# Mutating a nanobody against a DUF2188 protein

The target was a DUF2188 domain-containing protein from Mycobacteriaceae.

Target sequence: MTTKWDVVVIEPTDPGITKPSDEELQATTIDGADEADARQIYADRLRATENRPHTAVQLRCEGRIIEHWPPR

Starting nanobody, numbered sequentially along the chain: QVQLQESGGGLVQAGGSLRLSCVASGRTSSSDPMVWFRQAPGKERKFVAAIFLRNTYYAESVKGRFTISRDNAKNTVHLQMNSLKPEDTAVYYCHSWDLNVLESYWGKGTQVTVSS

Structure prediction before any mutation:
Amino acid sequence: MTTKWDVVVIEPTDPGITKPSDEELQATTIDGADEADARQIYADRLRATENRPHTAVQLRCEGRIIEHWPPR
Amino acid sequence: QVQLQESGGGLVQAGGSLRLSCVASGRTSSSDPMVWFRQAPGKERKFVAAIFLRNTYYAESVKGRFTISRDNAKNTVHLQMNSLKPEDTAVYYCHSWDLNVLESYWGKGTQVTVSS
């Protein structure tokens, strides 16, 4: 039995939107092969936020949010 | 091993200002996230502000009053706290996350007390 780890990227549907509402955001889930892989995916997607100030990234274990960027 | 050291806390009257500093030492990267959290007695630790790359982030309760900035030459992050309120009273912690080895580090905290 393998614990499921994934990363969710939440970002504007239109990259030109500067103040997106919740309805203007989309979520993409990226499965990790294991915890270490998911944590690496999380770190990589955090680095990609430099030019995407409205992007959020979540690390999840069995659907539970373990890390959320930006912090809440 | 990374060490974070907060400074600048103290006692101030409501409406006053304080400037917190967090100095990182050891094997650190200026590209790692730097985050301020605070914890009031008997409460959970709560997010205050963060700086990562060229982006800044704020909890709604501090927007417009607090400003986070980074001095990469000194591996230091600052939190300028203006218009302080008694509800800002807490121990303030800085936190960094090394994105290469995926380890987090916490400072020991600095007490901020805002009297009415």

All structures and binding effects here were computed, not measured, so even the plausible ones remain predictions.

## Round 1: Y57F and L102F

Y57F and L102F together were predicted to be harmless but no improvement, so the starting design remained the template. In CDR2, F57 lay against target W69 and P70 as the tyrosine had, suggesting that the ring mattered more than its hydroxyl. In CDR3, F102 kept the leucine's contact with target R39.

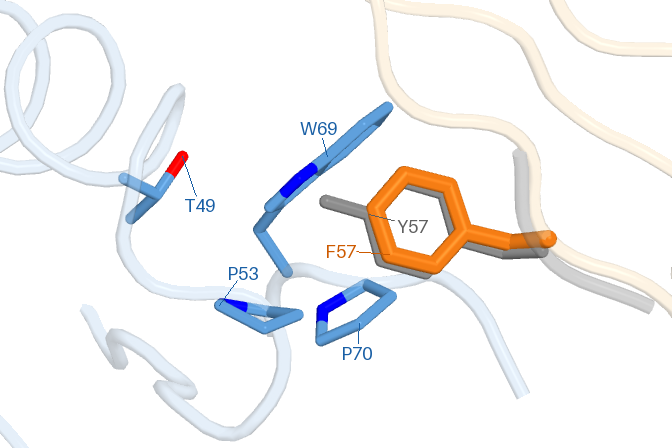
Y57F near target W69 and P70, with the old side chain gray, the new one orange and target residues blue. Dashes in these pictures mark polar contacts in a single prediction; the text goes by what most predictions agree on, which may be fewer bonds.

## Round 2: F52R and R54K

The predicted effect of F52R with R54K was strongly negative. In the template's CDR2, F52 had rested against target L46, R47 and W69, while R54 touched target E50 and hydrogen-bonded to target N51. The mutant could not be placed reliably on the target, leaving no contacts to explain the result.

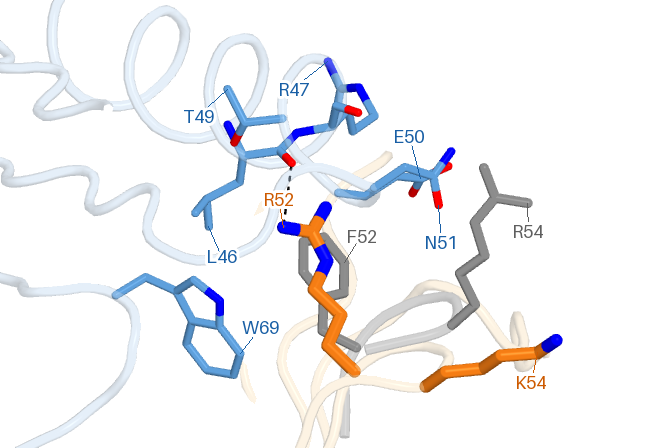
F52R and R54K near target L46, R47, E50, N51 and W69.

## Round 3: L53V, R54Q and Y57R

Combining L53V, R54Q and Y57R in CDR2 was predicted to be harmful, and the binding geometry became uncertain. The mutations shortened a side chain touching target R47 and E50, removed a positive charge beside E50, and replaced the ring against target W69 and P70. Any of these could have contributed.

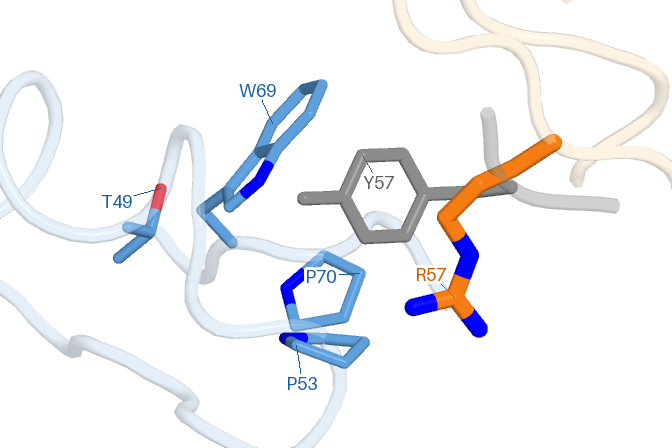
Y57R near target W69 and P70.

## Round 4: L53I and Y57D

L53I plus Y57D had a large negative predicted effect, with no trustworthy model of the complex. Isoleucine changed the branching beside target R47 and E50. Aspartate, short and charged, seemed a poor substitute for a ring lying on target W69 and P70, though it was not tested alone.

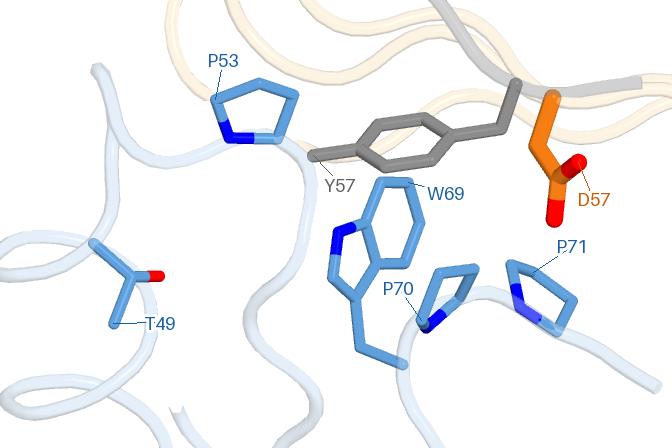
Y57D near target W69, P70 and P71.

## Round 5: V35I, L53V and N55T

V35I, L53V and N55T were jointly predicted to be very harmful. V35 in CDR1 had nestled against target W69 and P71, and N55 in CDR2 had hydrogen-bonded to the backbone of target T49 and E50. Crowding, disrupted bonding or the shorter residue 53 were possible causes, but the model was too uncertain to distinguish them.

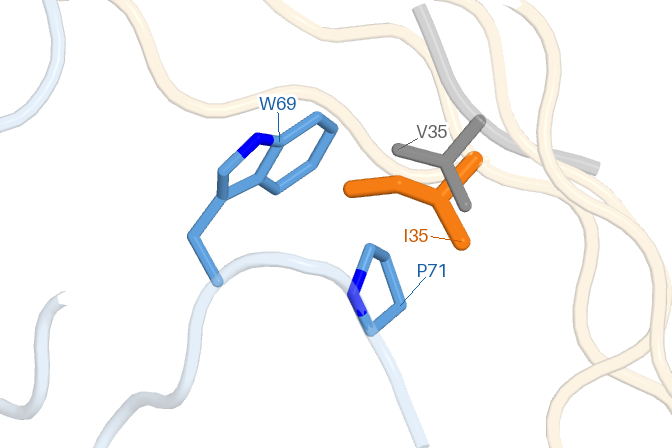
V35I near target W69 and P71.

## Round 6: P33I and L53I

For P33I with L53I, the prediction was again strongly negative and the placement unreliable. P33 in CDR1 had supplied a compact, rigid ring against target W69. Every mutant with valine or isoleucine at binder position 53 had fared poorly, hinting that branching next to the backbone was unwelcome, although other mutations always accompanied it.

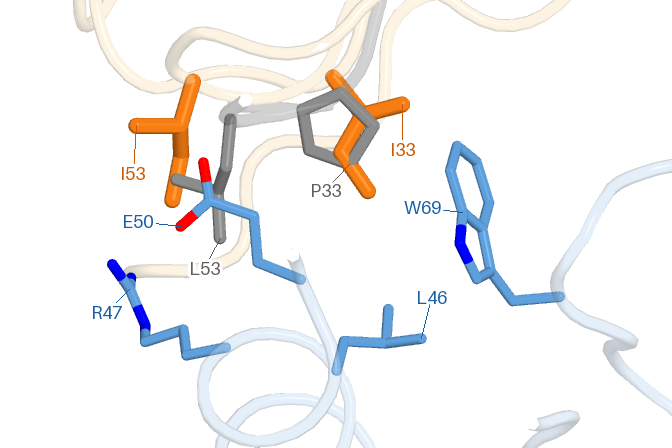
P33I and L53I near target L46, R47, E50 and W69.

## Round 7: F52I and R54S

F52I and R54S were predicted to do considerable harm. Isoleucine offered less reach than the ring that had spanned target L46, R47 and W69, and serine lacked the arginine's length and charge beside target E50. Without a dependable model, these explanations stayed tentative.

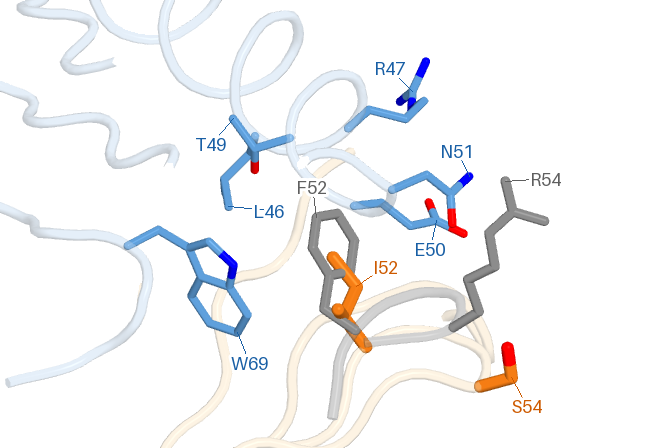
F52I and R54S near target L46, R47, E50, N51 and W69.

## Round 8: V35M and L99K

Pairing V35M with L99K gave a sharply negative predicted effect and no clear binding arrangement. L99 in CDR3 had sat against target A43, L46 and R47, so lysine may have brought a positive charge onto a largely nonpolar patch beside an arginine. Methionine may also have crowded target W69 and P71.

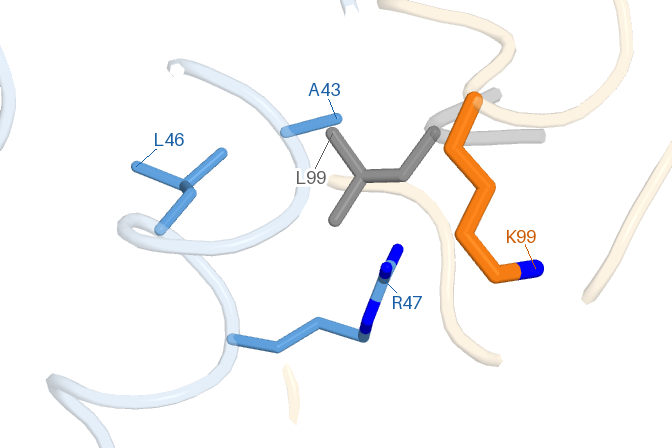
L99K near target A43, L46 and R47.

## Round 9: D32N and F52R

D32N with F52R was predicted to be helpful, and this design became the template. R52 gave up the phenylalanine's contact with target R47 but still lay along L46 and W69, adding a hydrogen bond to the L46 backbone and a salt bridge with target E50. Arginine's long stem and charged tip seemed suited to this boundary between nonpolar and acidic surface. Binder L102 also gained a backbone hydrogen bond to target R39, while binder R54 lost contact with E50.

Residue 32 in CDR1 made no lasting contact in either form. Because F52R had fared badly alongside R54K, its effect apparently depended on context, and removing the charge of D32 may have mattered too.

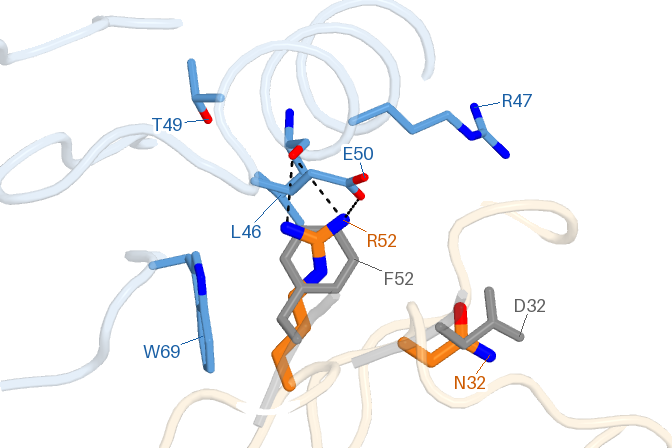
D32N and F52R near target L46, R47, E50 and W69.

## Round 10: L53R and W97F

The predicted effect of L53R and W97F was positive, and both were carried forward. Where leucine had only touched target E50, R53 added a salt bridge, joining binder R52 around that glutamate. In CDR3, the smaller F97 lost the tryptophan's contact with target R39 but kept Y42, A43 and E67, and binder S104 gained a hydrogen bond to E67. Either mutation could have driven the gain.

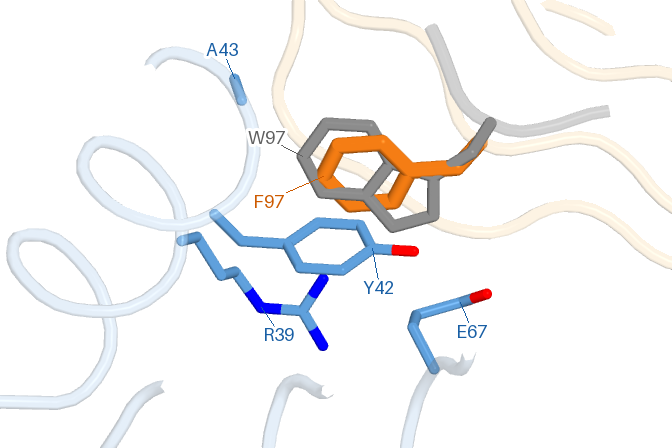
W97F near target R39, Y42, A43 and E67.

## Round 11: R53T and F97Y

R53T together with F97Y was predicted to be severely harmful. T53 hydrogen-bonded to target E50 but could not preserve the salt bridge. Y97 stayed against target Y42 and E67 while losing A43, and binder H95 lost its hydrogen bond to E67. New hydrogen bonds from binder N55 apparently did not compensate.

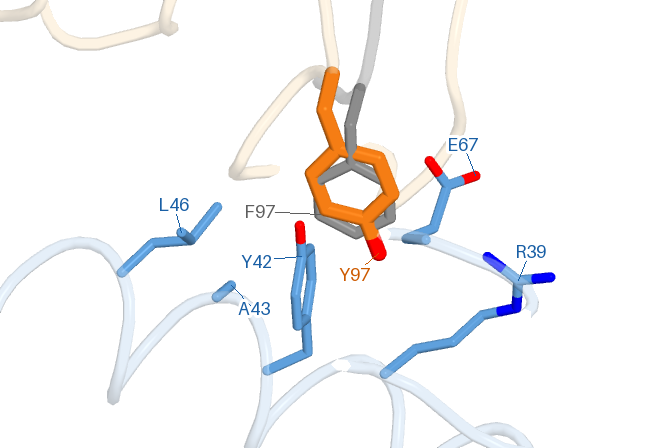
F97Y near target Y42, A43 and E67.

## Round 12: P33L and N100G

P33L and N100G had a negative predicted effect. Proline had touched both L46 and W69 of the target, whereas leucine kept only W69. In CDR3, glycine gave up the hydrogen bond from N100 to target R47, and neighboring binder L99 also lost contact with R47, suggesting a looser hold on that helix.

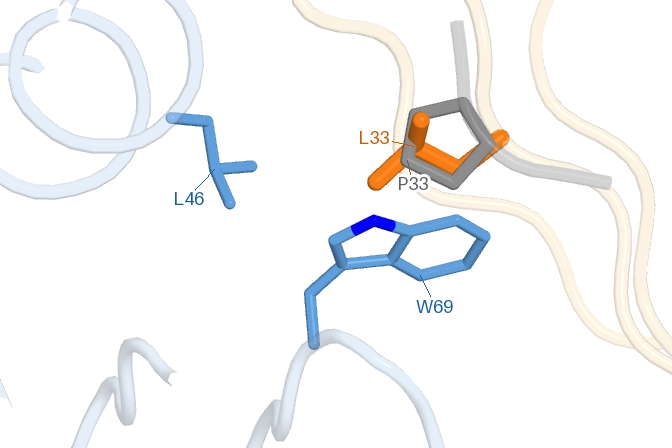
P33L near target L46 and W69.

## Round 13: R52G and F97Y

R52G plus F97Y was predicted to be highly harmful. Glycine merely grazed target E50 and W69, giving up the salt bridge and the backbone hydrogen bond to target L46. Y97 hydrogen-bonded to the backbone of target R39 but again lost A43. Both tyrosine mutants had lost that contact, suggesting that the hydroxyl disturbed the ring's seating, though each also lacked a CDR2 arginine.

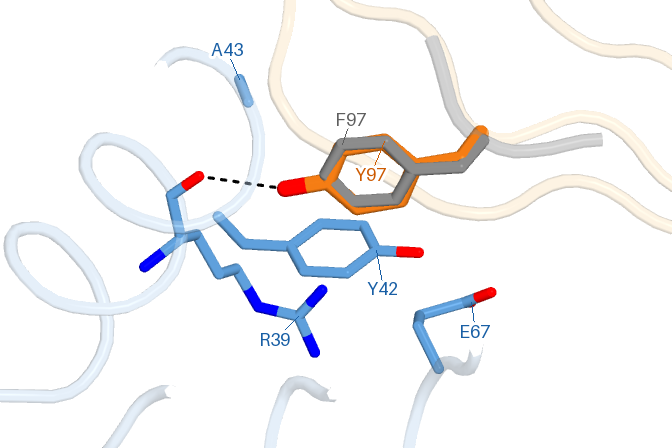
F97Y near target R39, Y42, A43 and E67.

## Round 14: N100D, V101S and E103G

N100D, V101S and E103G, all in CDR3, were predicted to be helpful and entered the template. D100 turned the hydrogen bond with target R47 into a salt bridge, a plausible source of the gain. Residue 101 had no persistent contact before or after, and residue 103 still only brushed target R39. Binder S104 gained a hydrogen bond to R39, so a change in loop shape may also have contributed.

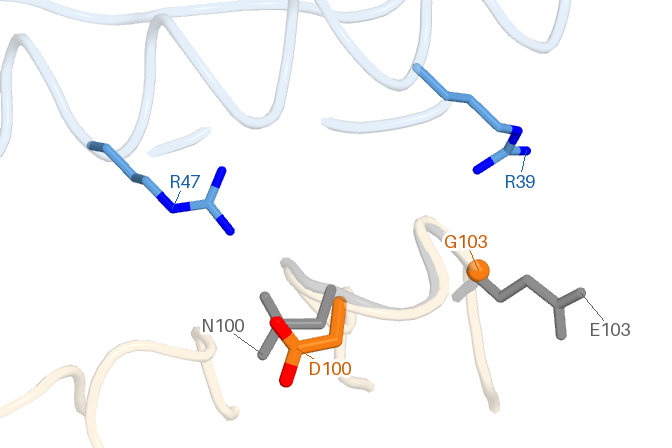
N100D and E103G near target R39 and R47.

## Round 15: P33A, L99A and G103P

The prediction for P33A, L99A and G103P was heavily negative, with no credible placement on the target. The alanines trimmed side chains that had covered target L46, along with W69 for P33, and A43 and R47 for L99. Less nonpolar coverage was one possible cause, and a CDR3 stiffened by proline was another.

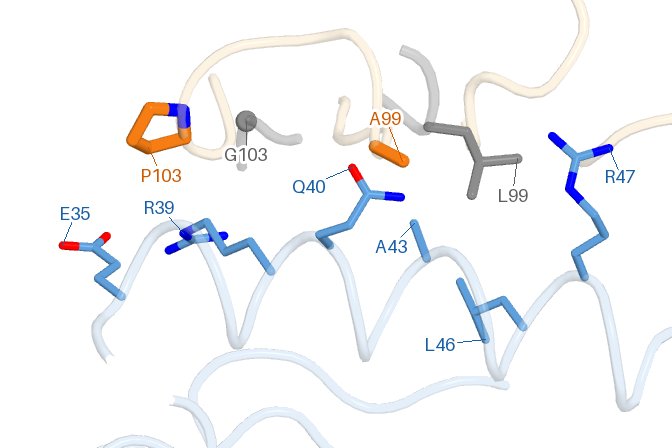
L99A and G103P near target R39, A43, L46 and R47.

## Round 16: F97P and G103Q

F97P with G103Q was predicted to be very harmful. Proline retained only target E67, abandoning the ring's contacts with Y42, A43 and L46, which probably accounted for much of the damage. Q103 had as little contact with target R39 as glycine, while binder L102 lost its backbone hydrogen bond there.

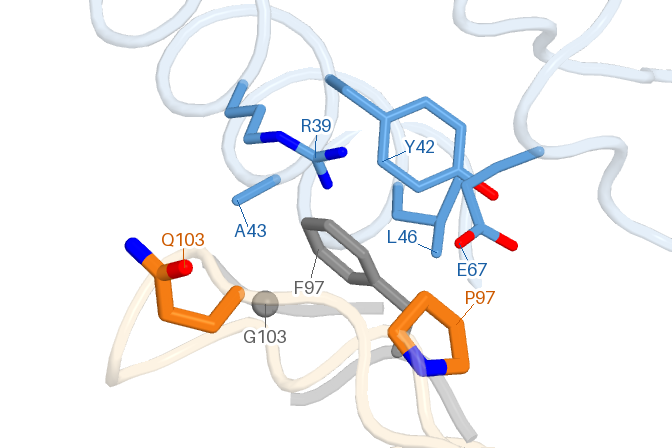
F97P and G103Q near target R39, Y42, A43, L46 and E67.

## Round 17: I51K and S104F

For I51K and S104F, the predicted effect was negative. Binder residue 51 in CDR2 scarcely reached target W69 in either form. F104 spread across target R39, Y42, L59 and E67 but sacrificed the serine's hydrogen bonds to R39 and E67, and binder F97 lost contact with E67. Bulk seemed a poor trade for polar bonding, although K51 could also have disturbed CDR2.

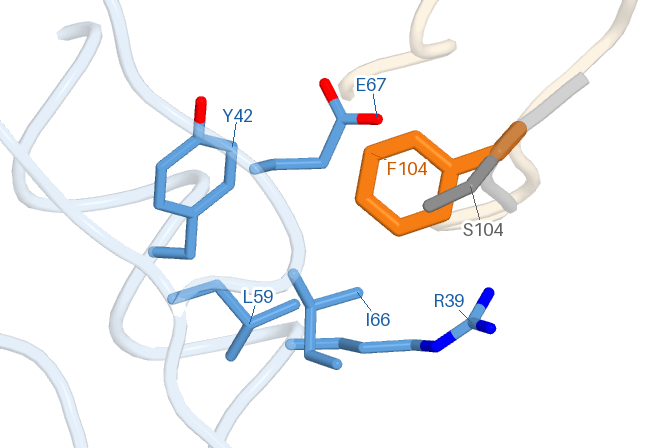
S104F near target R39, Y42, L59 and E67.

## Round 18: R52K, L99P and S104D

R52K, L99P and S104D were predicted to do major harm, and the modelled complex was unreliable. Lysine kept the charge beside target E50 but lacked arginine's broad bonding tip. Proline constrained the backbone where L99 had hydrogen-bonded to target R47, and aspartate put a negative charge near target E67. Their individual effects could not be separated.

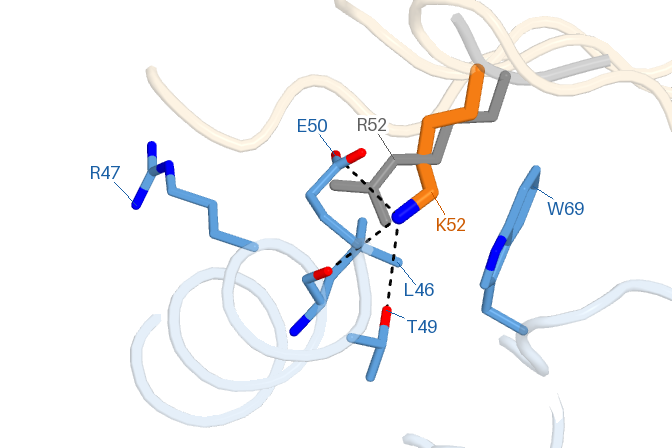
R52K near target L46, E50 and W69.

## Round 19: R52E, R53P and Y57F

The combination of R52E, R53P and Y57F had a strongly negative predicted effect. E52 brought a like charge close to target E50, and P53 no longer held any contact, so both arginines' salt bridges vanished. The nanobody shifted, and binder D100 lost its salt bridge with target R47. F57 kept target W69 and P70, as in round 1, pointing to the arginine replacements as the likelier cause.

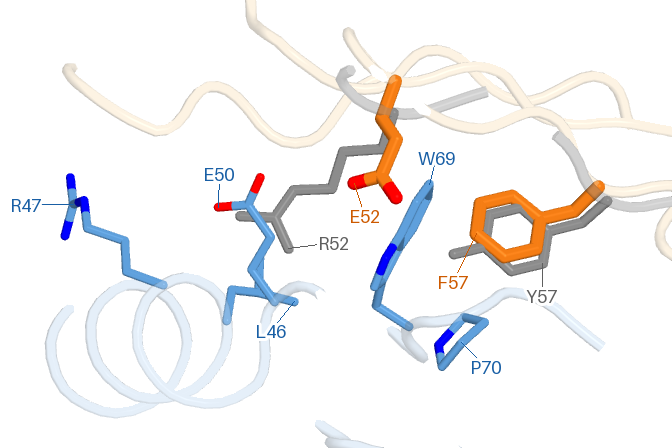
R52E and Y57F near target E50, W69 and P70.

## The final design and what the target favors

The best design came from round 14 and carried D32N, F52R, L53R, W97F, N100D, V101S and E103G. It was predicted to be far better than the start, with a confidently modelled interface.

Final nanobody: QVQLQESGGGLVQAGGSLRLSCVASGRTSSSNPMVWFRQAPGKERKFVAAIRRRNTYYAESVKGRFTISRDNAKNTVHLQMNSLKPEDTAVYYCHSFDLDSLGSYWGKGTQVTVSS

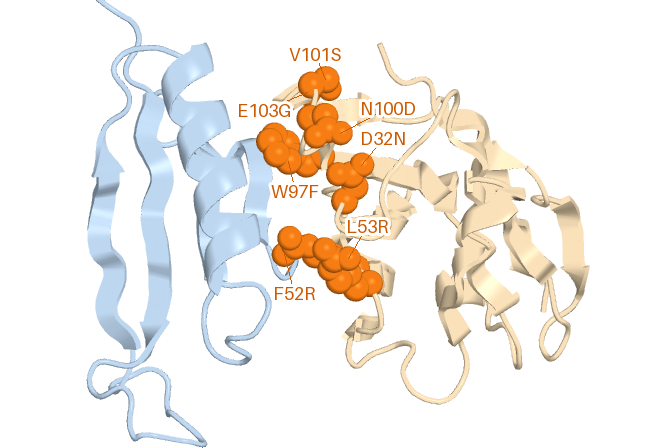
The final complex, with the target pale blue, the binder pale orange and side chains that differ from the start as orange spheres.

The predictions favored a nonpolar center. Binder P33, V35, F47, A50 and an aromatic ring at 57 covered the target stretch from W69 to R72, while F97 and L99 covered the helix face formed by target Y42, A43, L46 and R47.

Around that center, they favored complementary charges and hydrogen bonds: binder R52 and R53 at target E50, D100 at target R47, H95 and a small polar S104 at target E67, and both S104 and the L102 backbone at target R39.

Mutations always came in groups, so the cautions are inferences. The predictions argued against removing or reversing the positive charge facing target E50, placing charges at binder 57 or 99, replacing P33, enlarging V35 or S104, substituting tyrosine for F97, and introducing proline into CDR3.